Nanobody mutations against an alphaproteobacterial GNAT family N-acetyltransferase

The nanobody covered a largely hydrophobic helical face of this GNAT family N-acetyltransferase, along with a neighbouring loop and part of a strand. All structures were computed, and every change in binding described here reflects a model's assessment of the interface, not a measurement.

Target sequence: MEETLKTERLVLRQPVITDAARMSQLLTDMDIVRMTCTIPYPYVPLAAEFWIMQHAACRRLGTSYGYAITKDGGEIMGVMDLFTNADGDREVGYWLGRPYWGNGYITEAAQAVIEEGFRTFDIDYIDAGYFYDNPASGRVLEKLGFERKDMGSNLYSVARGERAAGIELRLPRPATIKPIITEGQDARQAASTA

Starting nanobody: EVQLVESGGGLVQPGGSLRLSCAASDYSLSDYGLGWYRQAPGKGREFVAAITIDGQTLYADSVKGRFTISRDNSKNTVYLQMNSLRAEDTAVYYCAASSSRSLFFDYWGQGTQVTVSS

In silico complex, binder last:
């Protein structure tokens, strides 16, 4: 995976320690963290610092490839991660700060990371998931071509402290991935399976 | 299924030292980030220290320079060396483990009491 990915409007770069304060600020929003499996509430700066350090180790080991979503390499807006799930398959997980919602940024970032993932790895598919009560994430994943794997699942959310109904999906390796750059797309957060 | 067990807590005078240990019986810790948290009576759980899967360390400002986290993967154990102890270090200390894909600690021990009193 390239260390930096560029899109029409975004620069996807490596997370750095100086991102931690902005990450913790954006992740004080329960509407974001409750839609993830692994982000706790409240998310404090030391948790963000630890994640950034741990991610660097996981990238070296080839188990996770996370990107800070930025407009120009500057202030972090959110995270797009291609990680290895419990089944050993590649999976996307992401979140976007509330000030940046409604611009299609998650779809644009996900397209770039998914294309790079298929270019880099000899894999037949990429997995994703979202909580049933997050239909905006469902629309993003459907626009990207993800198909449901089953009727549903019961996913644990650290922020909620409970299991909630979730949907797990799979994107088969395409011959070509069309760019999905559209205005007005609601790019809220998605859940990743634990 | 991962069971974390802390040991080494006790009563110590101000300025003294203690070494906490935490071991797992069911699972190899080599693929986990490891950490220590503490909770004083009537307070929330507070981050103390953490160590990544590749050995990088992070400390709360209140303990930096006095506490040292380390890991020994061959013994499946994480340690917290606590020096220059103060009354405000009195708490139950919890060991924690974070899987490589987690943004937080997934597994927690039952805790060991540390009391700093003259």
């Amino acid at each position: 995976m390239e260390e930096t990915l560029k899109t029409e409007r975004l620069v996807l770069r490596q997370p750095v320690i100086t991102d931690a304060a902005r990450m913790s600020q954006l992740l004080t929003d329960m509407d974001i963290v409750r839609m993830t499996c692994t982000i706790p509430y409240p998310y404090v700066p030391l948790a963000a610092e630890f994640w950034i350090m741990q991610h660097a180790a996981c990238r070296r080991l080839g188990t996770s490839y996370g990107y800070a979503i930025t407009k120009d390499g500057g202030e972090i807006m959110g995270v797009m991660d291609l990680f290895t799930n419990a089944d050993g398959d590649r999976e996307v997980g992401y979140w976007l700060g509330r000030p940046y919602w409604g611009n299609g940024y998650i779809t644009e970032a996900a397209q770039a990371v998914i294309e790079e993932g298929f270019r880099t790895f000899d894999i037949d598919y990429i997995d994703a998931g979202y909580f049933y009560d997050n239909p905006a994430s469902g629309r993003v994943l459907e626009k990207l071509g993800f198909e449901r794997k089953d009727m549903g699942s019961n996913l644990y959310s650290v922020a909620r402290g409970e299991r909630a109904a979730g949907i797990e999906l799979r994107l088969p390796r395409p011959a070509t991935i069309k760019p999905i750059i559209t205005e007005g797309q609601d790019a809220r957060q998605a859940a990743s399976t634990a | 299924e991962v069971q974390l067990v802390e040991s080494g807590g006790g009563l110590v005078q101000p300025g003294g030292s203690l070494r906490l240990s935490c071991a797992a019986s069911d699972y190899s810790l080599s693929d986990y980030g490891l950490g220590w948290y503490r909770q004083a009576p009537g307070k929330g759980r507070e981050f103390v220290a953490a160590i990544t899967i590749d050995g990088q360390t992070l400390y709360a400002d209140s303990v930096k320079g006095r506490f040292t986290i380390s890991r020994d993967n061959s013994k499946n154990t994480v340690y917290l060396q606590m020096n220059s102890l103060r009354a405000e270090d009195t708490a139950v200390y919890y060991c924690a483990a974070s899987s490589s894909r987690s943004l937080f600690f997934d597994y927690w021990g039952q805790g060991t009491q540390v009391t700093v009193s003259s």

Residues are numbered sequentially along each chain, not by an antibody scheme. At the start, the binder's CDR2 lay along the target helix bearing Leu46, Phe50, Met53, Gln54 and Arg60, while CDR3 reached target Ile39, Pro40, Trp51 and Phe83. Each mutant was built on, and compared with, the best design so far, called the working design.

Mutant 1. F104I, in CDR3, left predicted affinity essentially unchanged. The phenylalanine had rested on target Pro40, and isoleucine touched Ile39 and Tyr43 as well. An aromatic ring therefore seemed dispensable here, but the wider contact brought no advantage, and the starting design was kept.

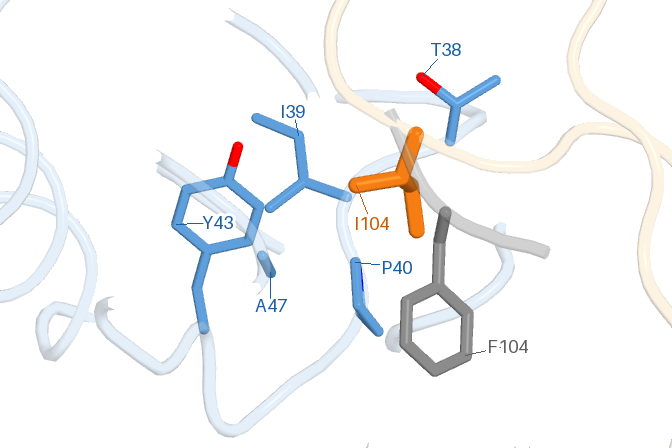
F104I beside target Ile39, Pro40 and Tyr43, with the old side chain gray, the new one orange and target residues blue, as in all close-ups. Only one of the repeated predictions is pictured each time, with dashes for its possible hydrogen bonds; the text follows the consensus of the predictions, so the two can differ.

Mutant 2. Q56R in CDR2 and F104D in CDR3 were together expected to help. Binder Gln56 had only grazed target Met53, whereas the long arginine side chain lay against it. Binder Asp104 kept the contact with target Pro40 and added Tyr43, and binder Asp106 met target Thr38. Better coverage of the methionine may have contributed, but neither mutation was tested alone. Both entered the working design.

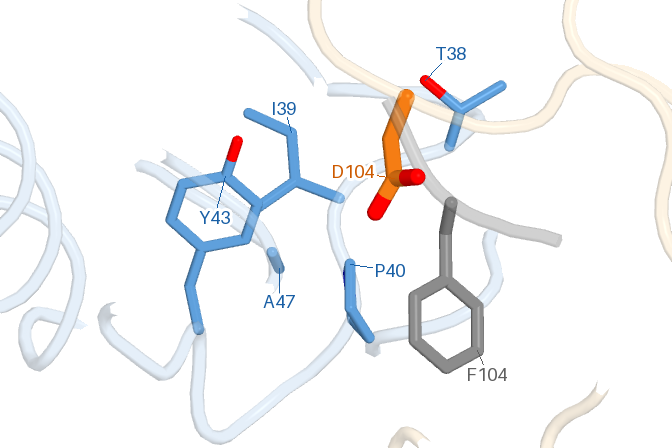
F104D with target Thr38, Ile39, Pro40 and Tyr43.

Mutant 3. With L103Y in CDR3, predicted affinity increased sharply. Leucine had sat among target Ile39, Trp51 and Trp95. Tyrosine kept Ile39 and Trp51, reached Leu27 and Tyr43, and hydrogen-bonded to Trp95, with a backbone hydrogen bond to Tyr43 too. A large ring with a polar tip probably suited this hydrophobic pocket, outweighing the contacts lost with target Leu61 and Thr38. Tyr103 was carried forward.

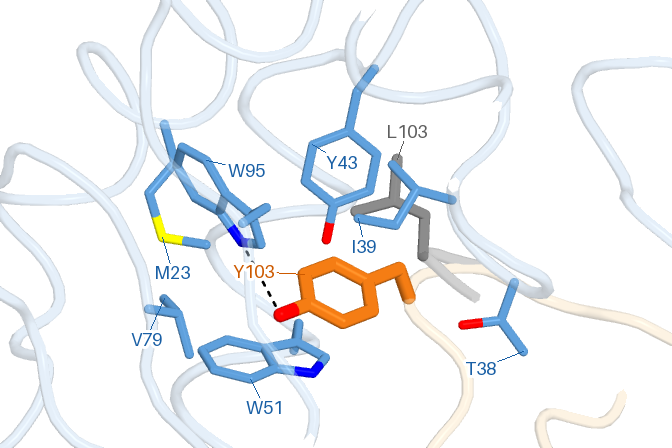
L103Y among target Ile39, Tyr43, Trp51 and Trp95, with the old binder laid onto the new pose.

Mutant 4. Combining I53D in CDR2 with S100N in CDR3 was predicted to destabilize the complex severely. Binder Asp53 kept the backbone hydrogen bond to target Gln54 and formed a salt bridge with Arg60, but lost isoleucine's packing on Gln54. Binder Asp54 also left target Ala57. Binder Asn100 touched target Thr63, where serine had skimmed Gln54 and Cys58. The salt bridge may have been a poor trade for nonpolar packing, though the two mutations could not be separated. Neither was kept.

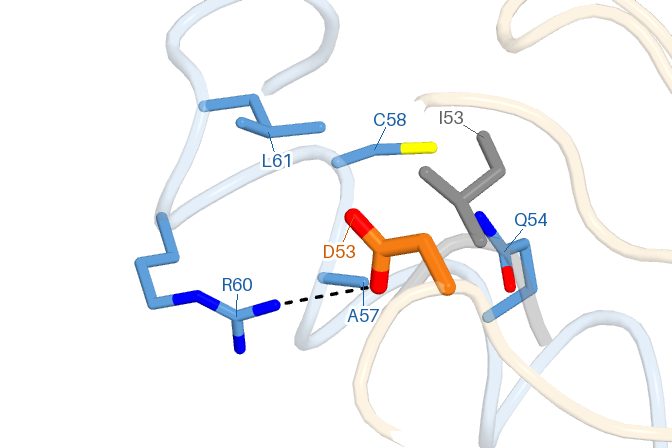
I53D near target Gln54, Ala57, Arg60 and Leu61.

Mutant 5. G33S, in CDR1, was expected to give a much weaker binder. Glycine had made only glancing contact with target Phe50 and Gln54, while serine pressed on the first and hydrogen-bonded to the second. Binder Ser100 also bonded to that glutamine, but binder Thr52 lost its packing there, and the backbone bonds from binder Ile53 to Gln54 and from binder Tyr103 to target Tyr43 disappeared. Even a small side chain apparently disturbed the fit, so glycine stayed.

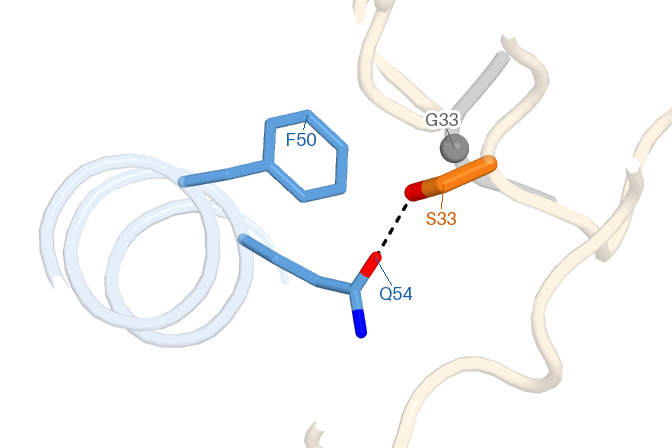
G33S facing target Phe50 and Gln54.

Mutant 6. S100L made no appreciable difference to predicted affinity. Leucine settled against target Cys58, which serine had scarcely reached, and binder Ile53 gained contact with target Ala57 and Leu61. The added packing did not translate into a gain, and the working design kept Ser100.

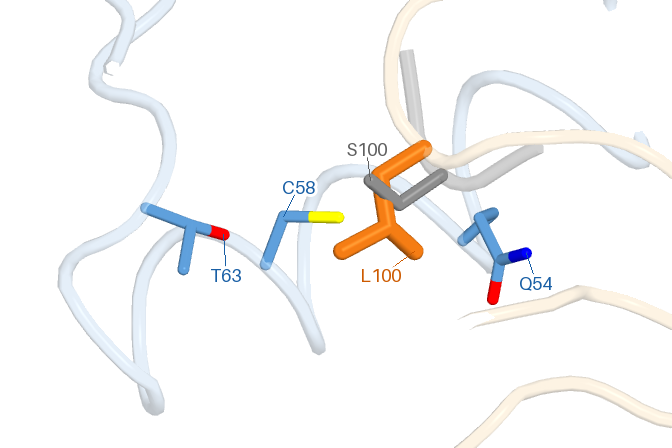
S100L with target Gln54, Cys58 and Thr63.

Mutant 7. R56K together with Y103L was expected to hurt badly. Lysine lay on target Met53 as arginine had. Binder Leu103 remained in the pocket but gave up packing on target Leu27 and Tyr43 and the hydrogen bond to Trp95. New backbone bonds from CDR3 to target Ser64 and Trp51 did not compensate. Since this reversed mutant 3, losing tyrosine was the likely main cause, leaving lysine's effect uncertain. Both mutations were dropped.

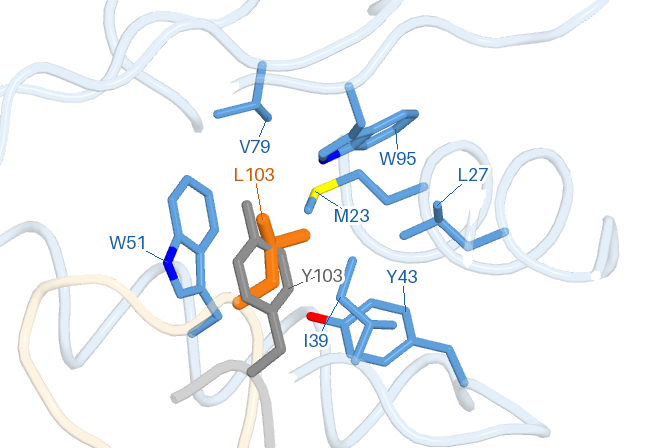
Y103L among target Leu27, Ile39, Tyr43, Trp51 and Trp95.

Mutant 8. Predicted affinity decreased with Y103A. The binder shifted, leaving alanine against target Trp51, Gln54 and His55, without tyrosine's hydrogen bonds. Binder Ser98 picked up target Phe50 and Gln54, but contacts with target Ala57 and Phe83 were lost. A methyl group was presumably too small to hold CDR3 in the pocket, and tyrosine was retained.

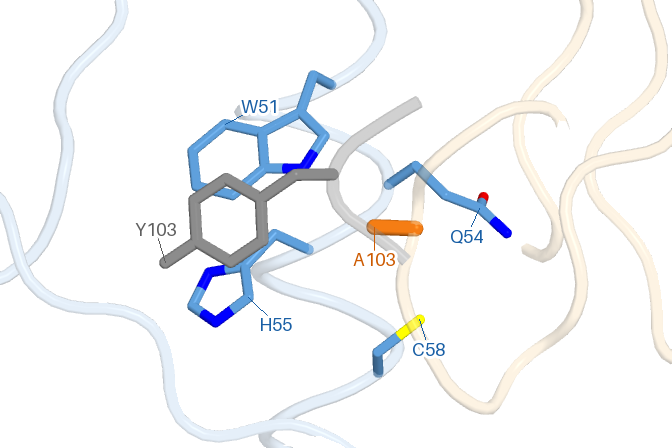
Y103A near target Trp51, Gln54 and His55, with the old binder laid onto the new pose.

Mutant 9. The CDR3 pair S98A and D104Y was expected to give a weaker binder. Binder Ala98 brushed target Gln54 just as serine had, and binder Tyr104 rested on target Pro40 as aspartate had. The contacts did not explain the decline or point to either mutation, and the working design stood.

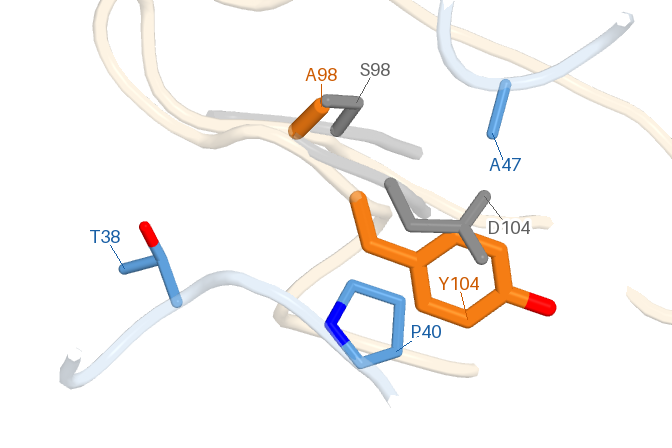
D104Y and S98A, with target Thr38, Pro40 and Ala47.

Mutant 10. T52A in CDR2 plus Y103F was predicted to destabilize the complex strongly. Threonine had touched target Phe50, Met53 and Gln54, but alanine reached only Met53. Binder Phe103 lay against target Ile39, Val79 and Trp95, losing the packing on Leu27, Tyr43 and Trp51. Without a hydroxyl, it could not make tyrosine's hydrogen bond to Trp95. Either set of losses could have mattered, and neither mutation was adopted.

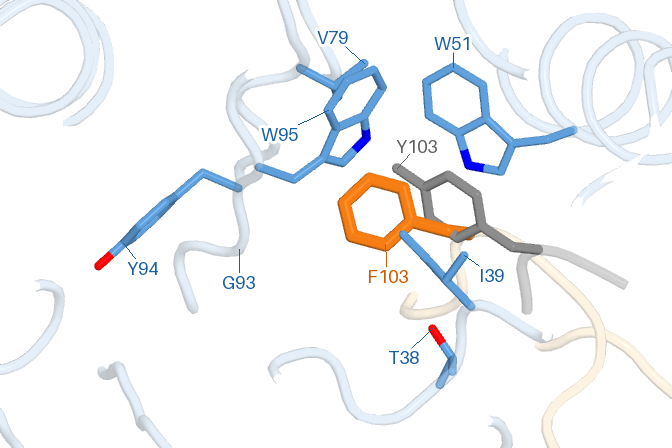
Y103F among target Ile39, Trp51, Val79 and Trp95.

Mutant 11. I53E was expected to hurt. Glutamate still packed on target Gln54 and reached Leu61, but a side-chain hydrogen bond to Gln54 replaced the backbone one. Binder Thr52 lost contact with that glutamine while binder Ser98 bonded to it. Together with mutant 4, this suggested that an acid fitted here less well than a branched hydrophobic residue, despite the nearby target Arg60. Isoleucine stayed.

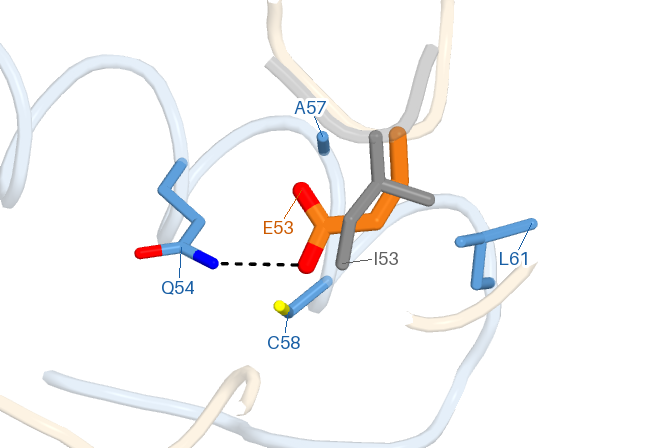
I53E beside target Gln54, Ala57 and Leu61.

Mutant 12. With T52R, predicted affinity decreased steeply. The model could not place this binder reliably, so no new contacts could be assigned. Threonine had nestled against target Phe50, Met53 and Gln54, a space probably too tight for a long, charged side chain. The mutation was discarded.

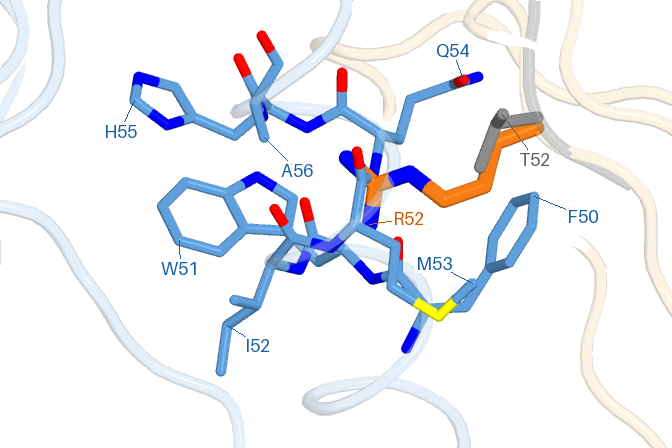
T52R against target Phe50, Met53 and Gln54, with the mutant laid onto the earlier design's pose.

Mutant 13. S100Y was expected neither to help nor to hurt. Tyrosine extended well beyond serine, touching target Cys58, Thr63 and Thr84 and hydrogen-bonding to the Thr84 backbone. As with leucine, the position appeared to accept bulk without benefiting from it, and serine remained.

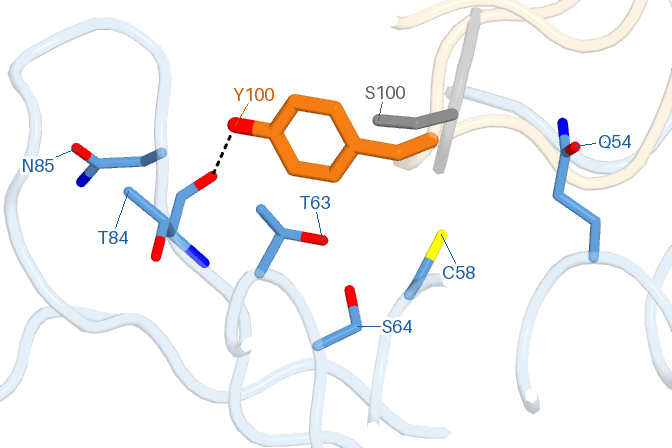
S100Y with target Cys58, Thr63 and Thr84.

Mutant 14. I51M, in CDR2, was expected to make a far weaker binder. Both side chains were only marginally in contact with target Phe50, and binder Arg56 even gained a hydrogen bond to the target's Met53 backbone. These contacts did not account for the drop. Isoleucine, which was kept, may have supported the shape of CDR2 from within the nanobody.

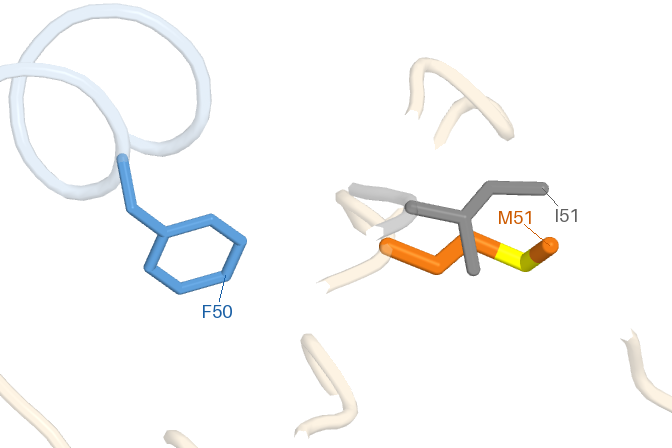
I51M near target Phe50.

Mutant 15. S98Q, in CDR3, was predicted to stabilize the complex. Serine had hardly reached target Gln54, whereas the longer glutamine lay against Phe50. Binder Ser102 also met target Thr38, and binder Tyr103 formed a backbone hydrogen bond to it. Covering more of the phenylalanine ring may have helped seat the loop. This became the working design.

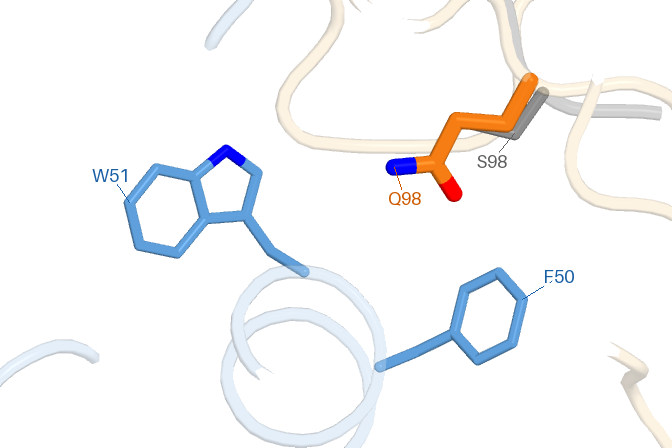
S98Q beside target Phe50 and Trp51.

Mutant 15 was the best design overall. It carried Q56R, S98Q, L103Y and F104D, had a confidently modelled interface, and was expected to be a much stronger binder than the starting nanobody.

Final nanobody: EVQLVESGGGLVQPGGSLRLSCAASDYSLSDYGLGWYRQAPGKGREFVAAITIDGRTLYADSVKGRFTISRDNSKNTVYLQMNSLRAEDTAVYYCAAQSSRSYDFDYWGQGTQVTVSS

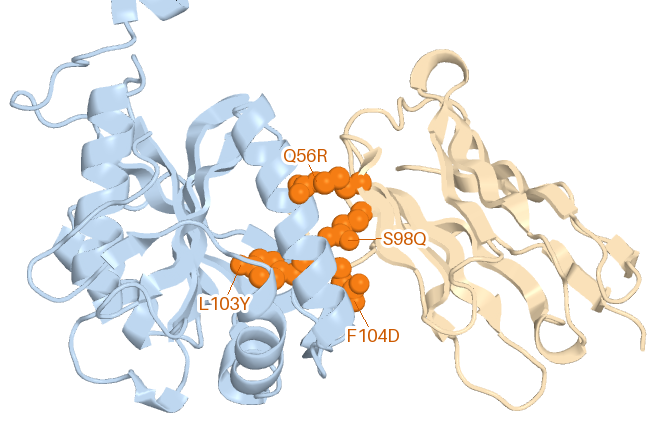
The final complex, with the target pale blue, the binder pale orange and side chains differing from the start as orange spheres.

The predictions favored, above all, tyrosine at binder position 103, filling the pocket of target Leu27, Ile39, Tyr43, Trp51 and Trp95 and hydrogen-bonding to Trp95. They also favored close coverage of the target's Phe50 and Met53, with glutamine at binder position 98, compact Thr52 and hydrophobic Leu58 and Phe105. Binder Ile53 held target Gln54, and binder Asp54 paired with target Arg60. Binder Arg56 and Asp104 were supported only as a pair, while position 100 tolerated large residues without gain. The changes to avoid, by these predictions, were replacing binder Tyr103, adding a side chain at Gly33, or placing methionine at 51, arginine at 52 or an acid at 53.